The starting design was a 67-residue minibinder modelled against an aminoglycoside phosphotransferase (APT) family kinase protein from the Terrabacteria group.

Target: MNKSITEGKIKQLSYRVDPQSKLLYSQELEGGVSAQVTMIEVEYPNGQKRKMIVRQHGEIDIKRNPQIAVDEFKLLKILHSFGLPTPEPYYLESSGEIFSTPCIVMGYIEVKHSLHLFV

Starting binder: GKEEKFIIFLLKFKDPFEKAFKEFGNDDGFNVKEKIKEIVFEYLKYFYKDNGDDFEIFLLVLDYLFR

Co-folded model of the target and the binder:
Amino acid sequence: MNKSITEGKIKQLSYRVDPQSKLLYSQELEGGVSAQVTMIEVEYPNGQKRKMIVRQHGEIDIKRNPQIAVDEFKLLKILHSFGLPTPEPYYLESSGEIFSTPCIVMGYIEVKHSLHLFV
Amino acid sequence: GKEEKFIIFLLKFKDPFEKAFKEFGNDDGFNVKEKIKEIVFEYLKYFYKDNGDDFEIFLLVLDYLFR
């Protein structure tokens, strides 16, 4: 896949998440079991920056459950609403207008925290 | 010890996991228990890598709540 085409789609997605944000960069991350994971960083008009995760489901998962992105989005909302250190789901893109498969945009979690922070 | 952490995790995760089970528990196309494991493994793996016993206790709590 052409990397500049993928970057253009990520930029379009970040605009859908917040039209006032500016995409600074994106980086594909290794290690998704069944989904592609891309980290992005955006900048808001006040100069604040935020890292987010784009999780895209593969066609095998969609064939098994066409509602998988919707169900994951709802599950993440439930977990986050109780204060668990799970990603906050920001945006569900399932129209097919940007990527051919559904994706979820969610918060980036710094991985250095321990479970004792839950107490 | 491990017993104390099990109780702490159980108290912390009981309500969110029970709500998730009520929402998805009988959905043939969505196994909520396995999805919670996947989410924790994929997004918090470095967190649990340094605390391997804590991840195992988490899995015991999850199995207990969805038994």

The binder's first two helices and their connecting loop lay against a target helix bearing L75, I78, L79 and F82, and reached loop residues including L84, V111 and F118. At the polar edge, binder K35 paired with target E72, and binder E38 and E42 with target R55. All structures and effects described here were computed, not measured. Each design was compared with the template, the best design up to that point.

D15G/P16A, in helix 1, was predicted to strengthen binding. G15 only grazed target F82, while A16 kept F82 but left L84. The pose shifted, bringing binder F9 and F58 onto target P85. Removing a proline may have relaxed the helix, though neither mutation was tested alone. This design became the template.

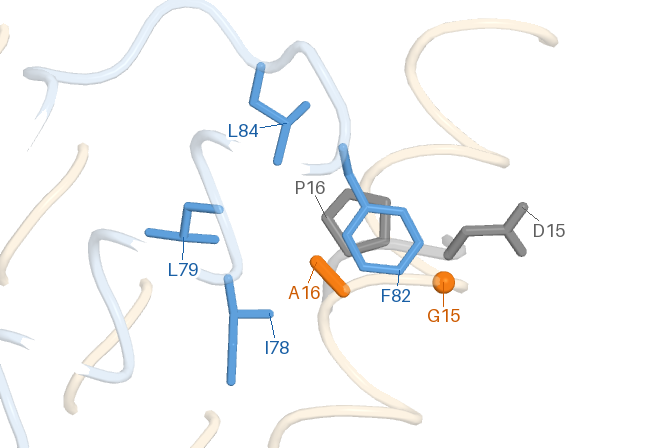
P16A and D15G beside target I78, L79, F82 and L84, with old side chains gray, new ones orange and target residues blue. Each close-up shows one of several predicted models, with close polar atoms joined by dashes; a bond that most other predictions lack is treated as absent in the text.

The K35R/L59T variant showed essentially unchanged predicted binding, so the template stayed. In helix 2, R35 kept the salt bridge to target E72 and packed on I68, but approached the like-charged R55. In helix 3, T59 gave up the leucine's packing on target L117 and F118, which was apparently dispensable or compensated.

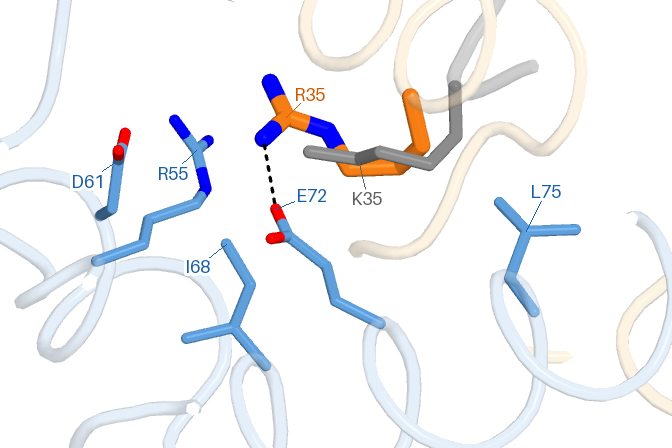
K35R with target R55, D61, I68, E72 and L75.

Under I36L/Y46L, both in helix 2, the modelled interface became weaker. L36 kept target L79 but lost L75. L46 packed on target L29 and V37 but, lacking a hydroxyl, could not make the tyrosine's hydrogen bond to the E30 backbone. Either loss could have mattered.

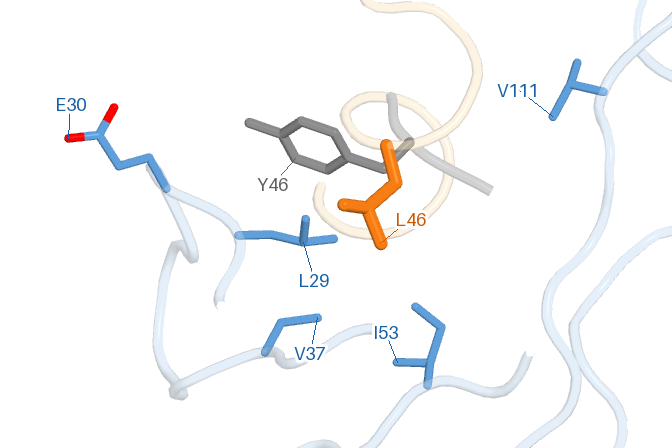
Y46L with target L29, E30, V37, I53 and V111.

As a result of F24V/F58R, predicted affinity decreased. V24, in helix 1, still met target D71 and K74, with less surface to offer. R58, in helix 3, left target P85 for L115 and F118, and the pose shifted. Giving up aromatic bulk on both helices probably loosened the packing.

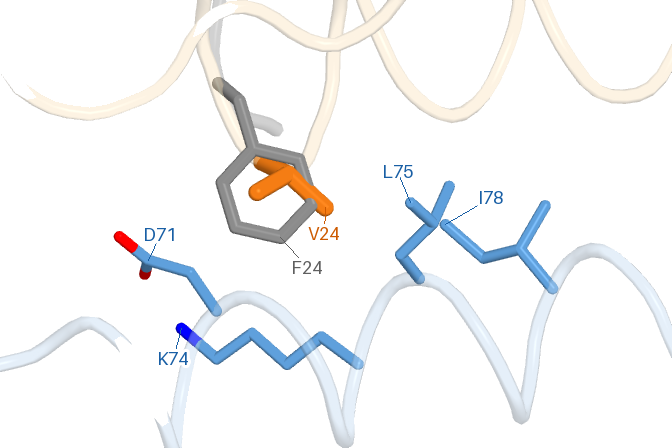
F24V with target D71, K74, L75 and I78.

E23F/F30W was expected to leave binding about the same, and was not kept. F23 packed on target K74, which the glutamate had only brushed, and W30 in the loop covered the same D71 and L75 as before. Binder K35 lost its salt bridge to target E72, perhaps offsetting any benefit from the larger rings.

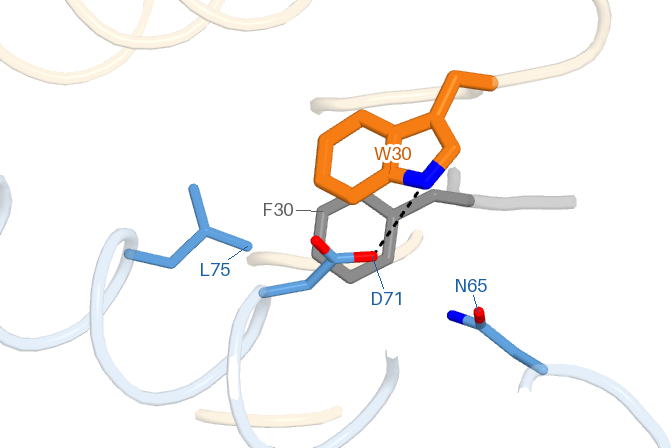
F30W with target N65, D71 and L75.

The V40L/Y43L variant showed improved predicted binding. In helix 2, the longer L40 packed on target L79 and T86, where valine had hardly reached T86. L43 kept target M106 but surrendered the tyrosine's P87 contact and hydrogen bond to R55. Binder E38 also lost its salt bridge to R55, suggesting that nonpolar fit outweighed these polar links. Both mutations entered the template.

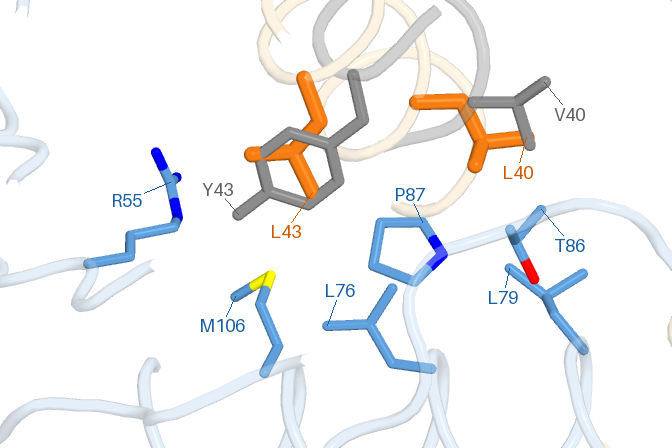
Y43L and V40L with target R55, L76, L79, T86, P87 and M106.

Under I8D/I36V, the modelled interface became neither stronger nor weaker, and the template stood. Binder position 8 had no lasting target contact before or after. V36 retained target L75 and L79, so a smaller β-branched side chain seemed sufficient in this pose.

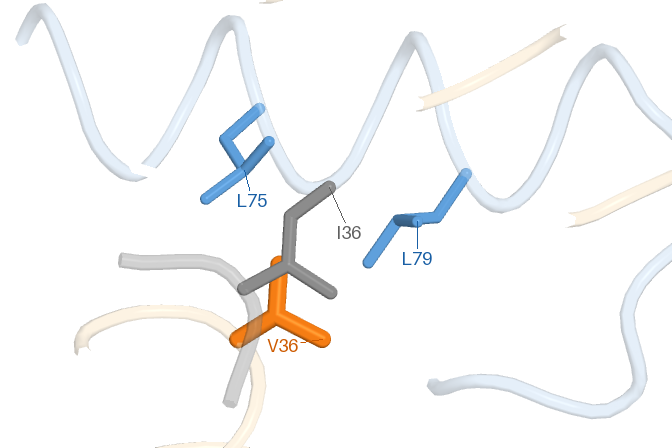
I36V with target L75 and L79.

As a result of F13I/D27A, predicted affinity fell sharply. F13 in helix 1 had spanned target L79 and L84, whereas I13 reached only L84. The pose shifted, and binder F24 and I36 lost packing on the target helix. The lost ring was a plausible cause, although position 27, without steady target contact, might have shaped the binder's loop.

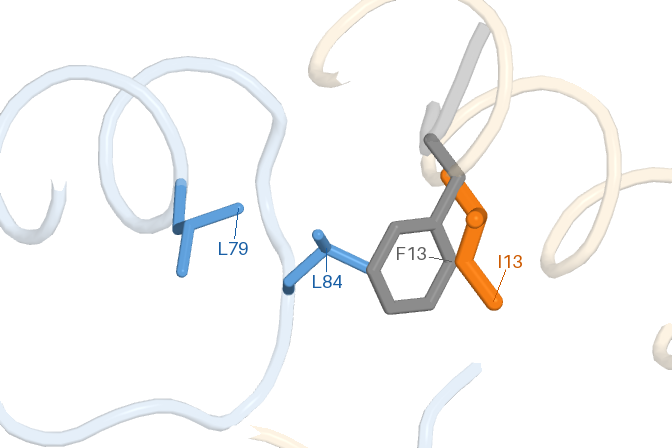
F13I with target L79 and L84.

F9M/A20E, in helix 1, was predicted to weaken binding greatly, and no reliable pose emerged. F9 had rested on target P85, and A20 had sat just off L75 and I78. A glutamate beside those nonpolar residues could be costly, but its effect could not be separated from the loss of the ring.

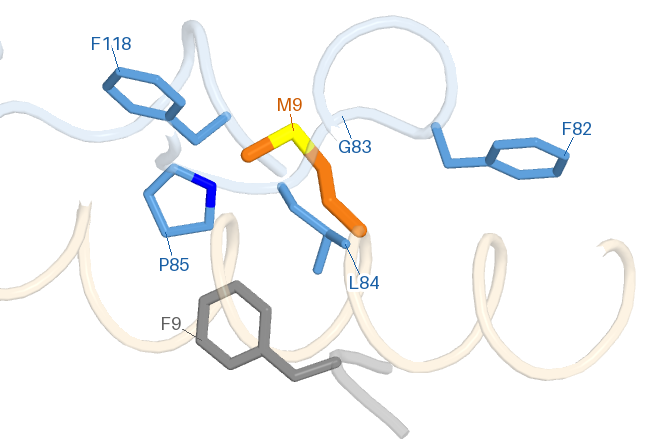
F9M, laid onto the earlier design's pose, with target F82, G83, L84, P85 and F118.

The K35L/D53T variant showed much lower predicted binding, and its placement was uncertain. K35 had packed on target L75, while D53 in helix 3 had made no steady contact. Leucine removed a positive charge near the acidic target E72, a possible explanation given that arginine had been tolerated there.

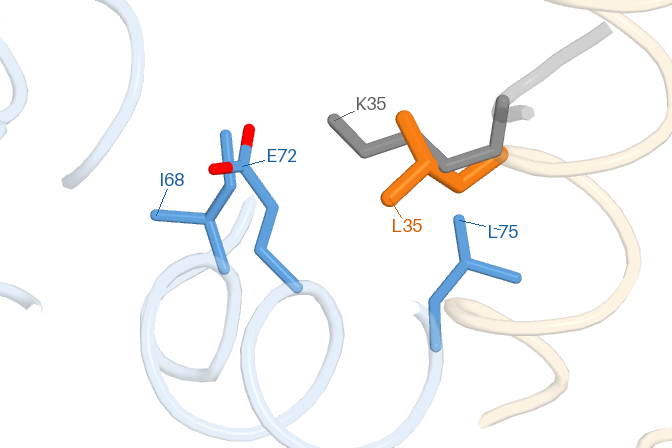
K35L with target I68, E72 and L75.

Under K49A/D50N, at the end of helix 2, the modelled interface became stronger. A49 packed on target V111, where lysine had found no steady partner, and N50 grazed V111 instead of K112. The pose shifted, restoring contacts from binder A16, F17 and E23 to target L84, L79 and I78, respectively. A small, uncharged helix end may have allowed closer seating. This became the template.

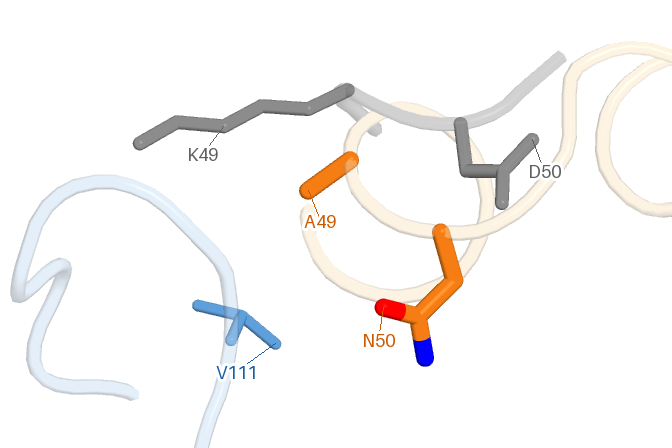
K49A and D50N beside target V111, with the old binder laid onto the new pose.

As a result of E42K/L43Y, predicted affinity decreased. E42 had hydrogen-bonded to the backbone of target F118, and L43 had packed on P85 and F118. In the shifted pose, K42 paired with target E72 near the like-charged R55, and Y43 hydrogen-bonded to both. These links apparently did not repay the lost packing, including that of binder A16 and F17.

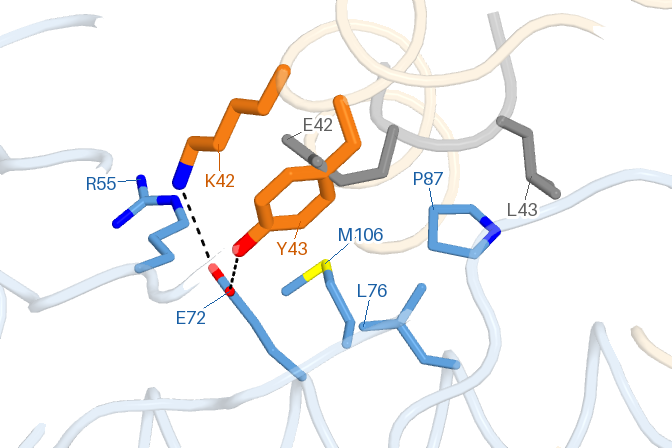
L43Y and E42K with target R55, E72, L76, P87 and M106, the old binder laid onto the new pose.

F13I/F47K was expected to weaken binding. I13 kept target L84, while K47 in helix 2 left P85 for L115 and F118. Binder A16, F17 and E23 lost contacts. Lysine probably suited this nonpolar patch poorly, though F13I had also featured in an earlier decline.

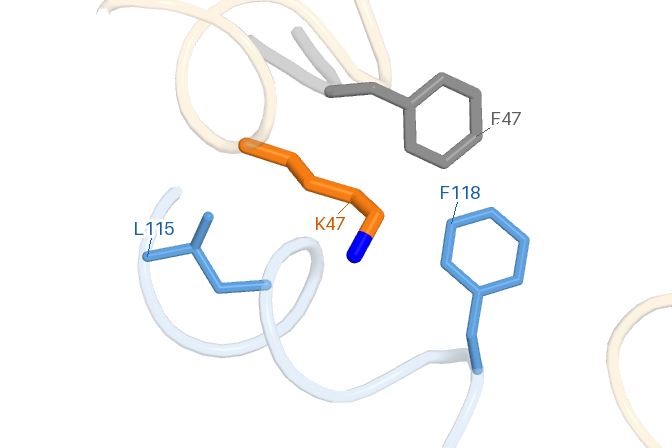
F47K with target L115 and F118, the old binder laid onto the new pose.

The I36V/L43Y variant showed greatly reduced predicted binding. V36 gained target L75 and L79, but Y43 left P85 and F118 for P87 and a hydrogen bond to the I109 backbone as the pose shifted. Since I36V had been tolerated on an earlier template, tyrosine was the likelier cause.

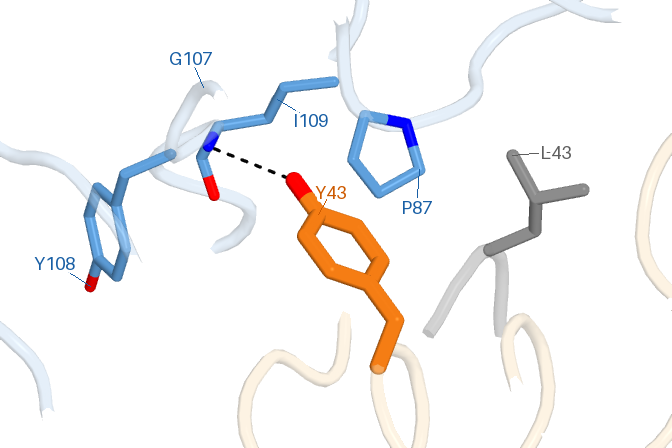
L43Y with target P87, G107, Y108 and I109, the old binder laid onto the new pose.

Under G25P/L43Y, the modelled interface became weaker. Loop position 25 made no steady contact either way, though proline could have constrained the backbone. Y43 hydrogen-bonded to target R55 and packed on L76, P87 and M106. As in the other L43Y designs, the pose shifted and binder A16 and F17 lost packing, suggesting that tyrosine favored a poorer seating.

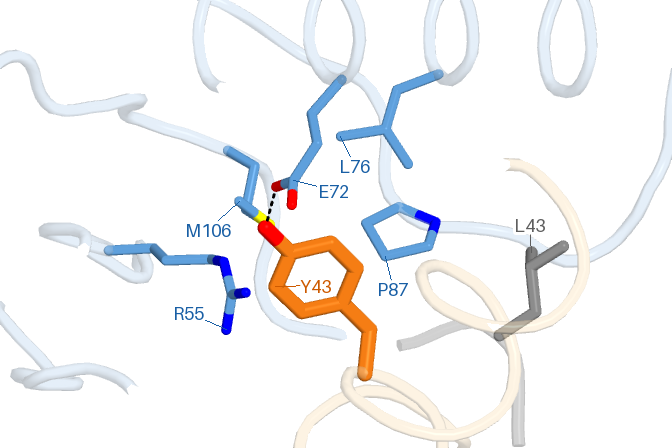
L43Y with target R55, E72, L76, P87 and M106, the old binder laid onto the new pose.

As a result of I39M/K45G, both in helix 2, predicted affinity dropped steeply. The binder adopted a different pose, in which M39 kept target L75 but exchanged L79 for I68, D71 and E72. G45 lost the lysine's packing on target L117 and may also have destabilized the helix.

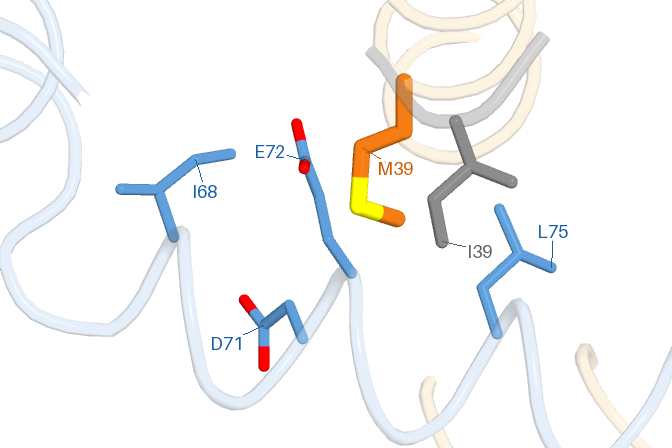
I39M with target I68, D71, E72 and L75, the old binder laid onto the new pose.

The best design overall carried D15G/P16A/V40L/Y43L/K49A/D50N. Its predicted binding was far better than the starting design's, and its interface was modelled with confidence.

Final binder: GKEEKFIIFLLKFKGAFEKAFKEFGNDDGFNVKEKIKEILFELLKYFYANNGDDFEIFLLVLDYLFR

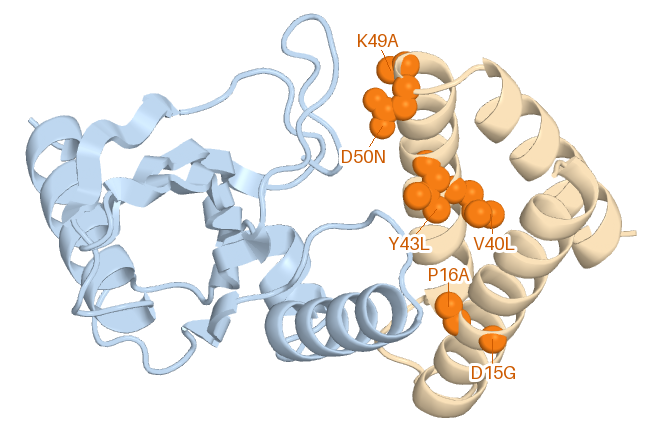
The whole final complex, with the target pale blue, the binder pale orange and side chains that differ from the start as orange spheres.

The predictions favored nonpolar coverage of two target surfaces, although paired mutations left individual contributions uncertain. The first, from L75 to L84, took aromatic rings at binder positions 13, 17, 24 and 30, alanine at 16 and isoleucine at 39. The second, comprising target P85, I109, V111, L117 and F118, took leucine at binder 43, aromatics at 46 and 47, and alanine at 49, supported by E42 and K45. Leucine at binder 40 accompanied an improvement, and a positive side chain at 35 suited target E72.

The predictions argued against restoring tyrosine at binder 43, shrinking the rings at 13 or 24, placing charge at 20 or 47, or putting glycine at 45. New polar bonds to target R55 and E72 did not rescue designs that lost packing along the nonpolar face.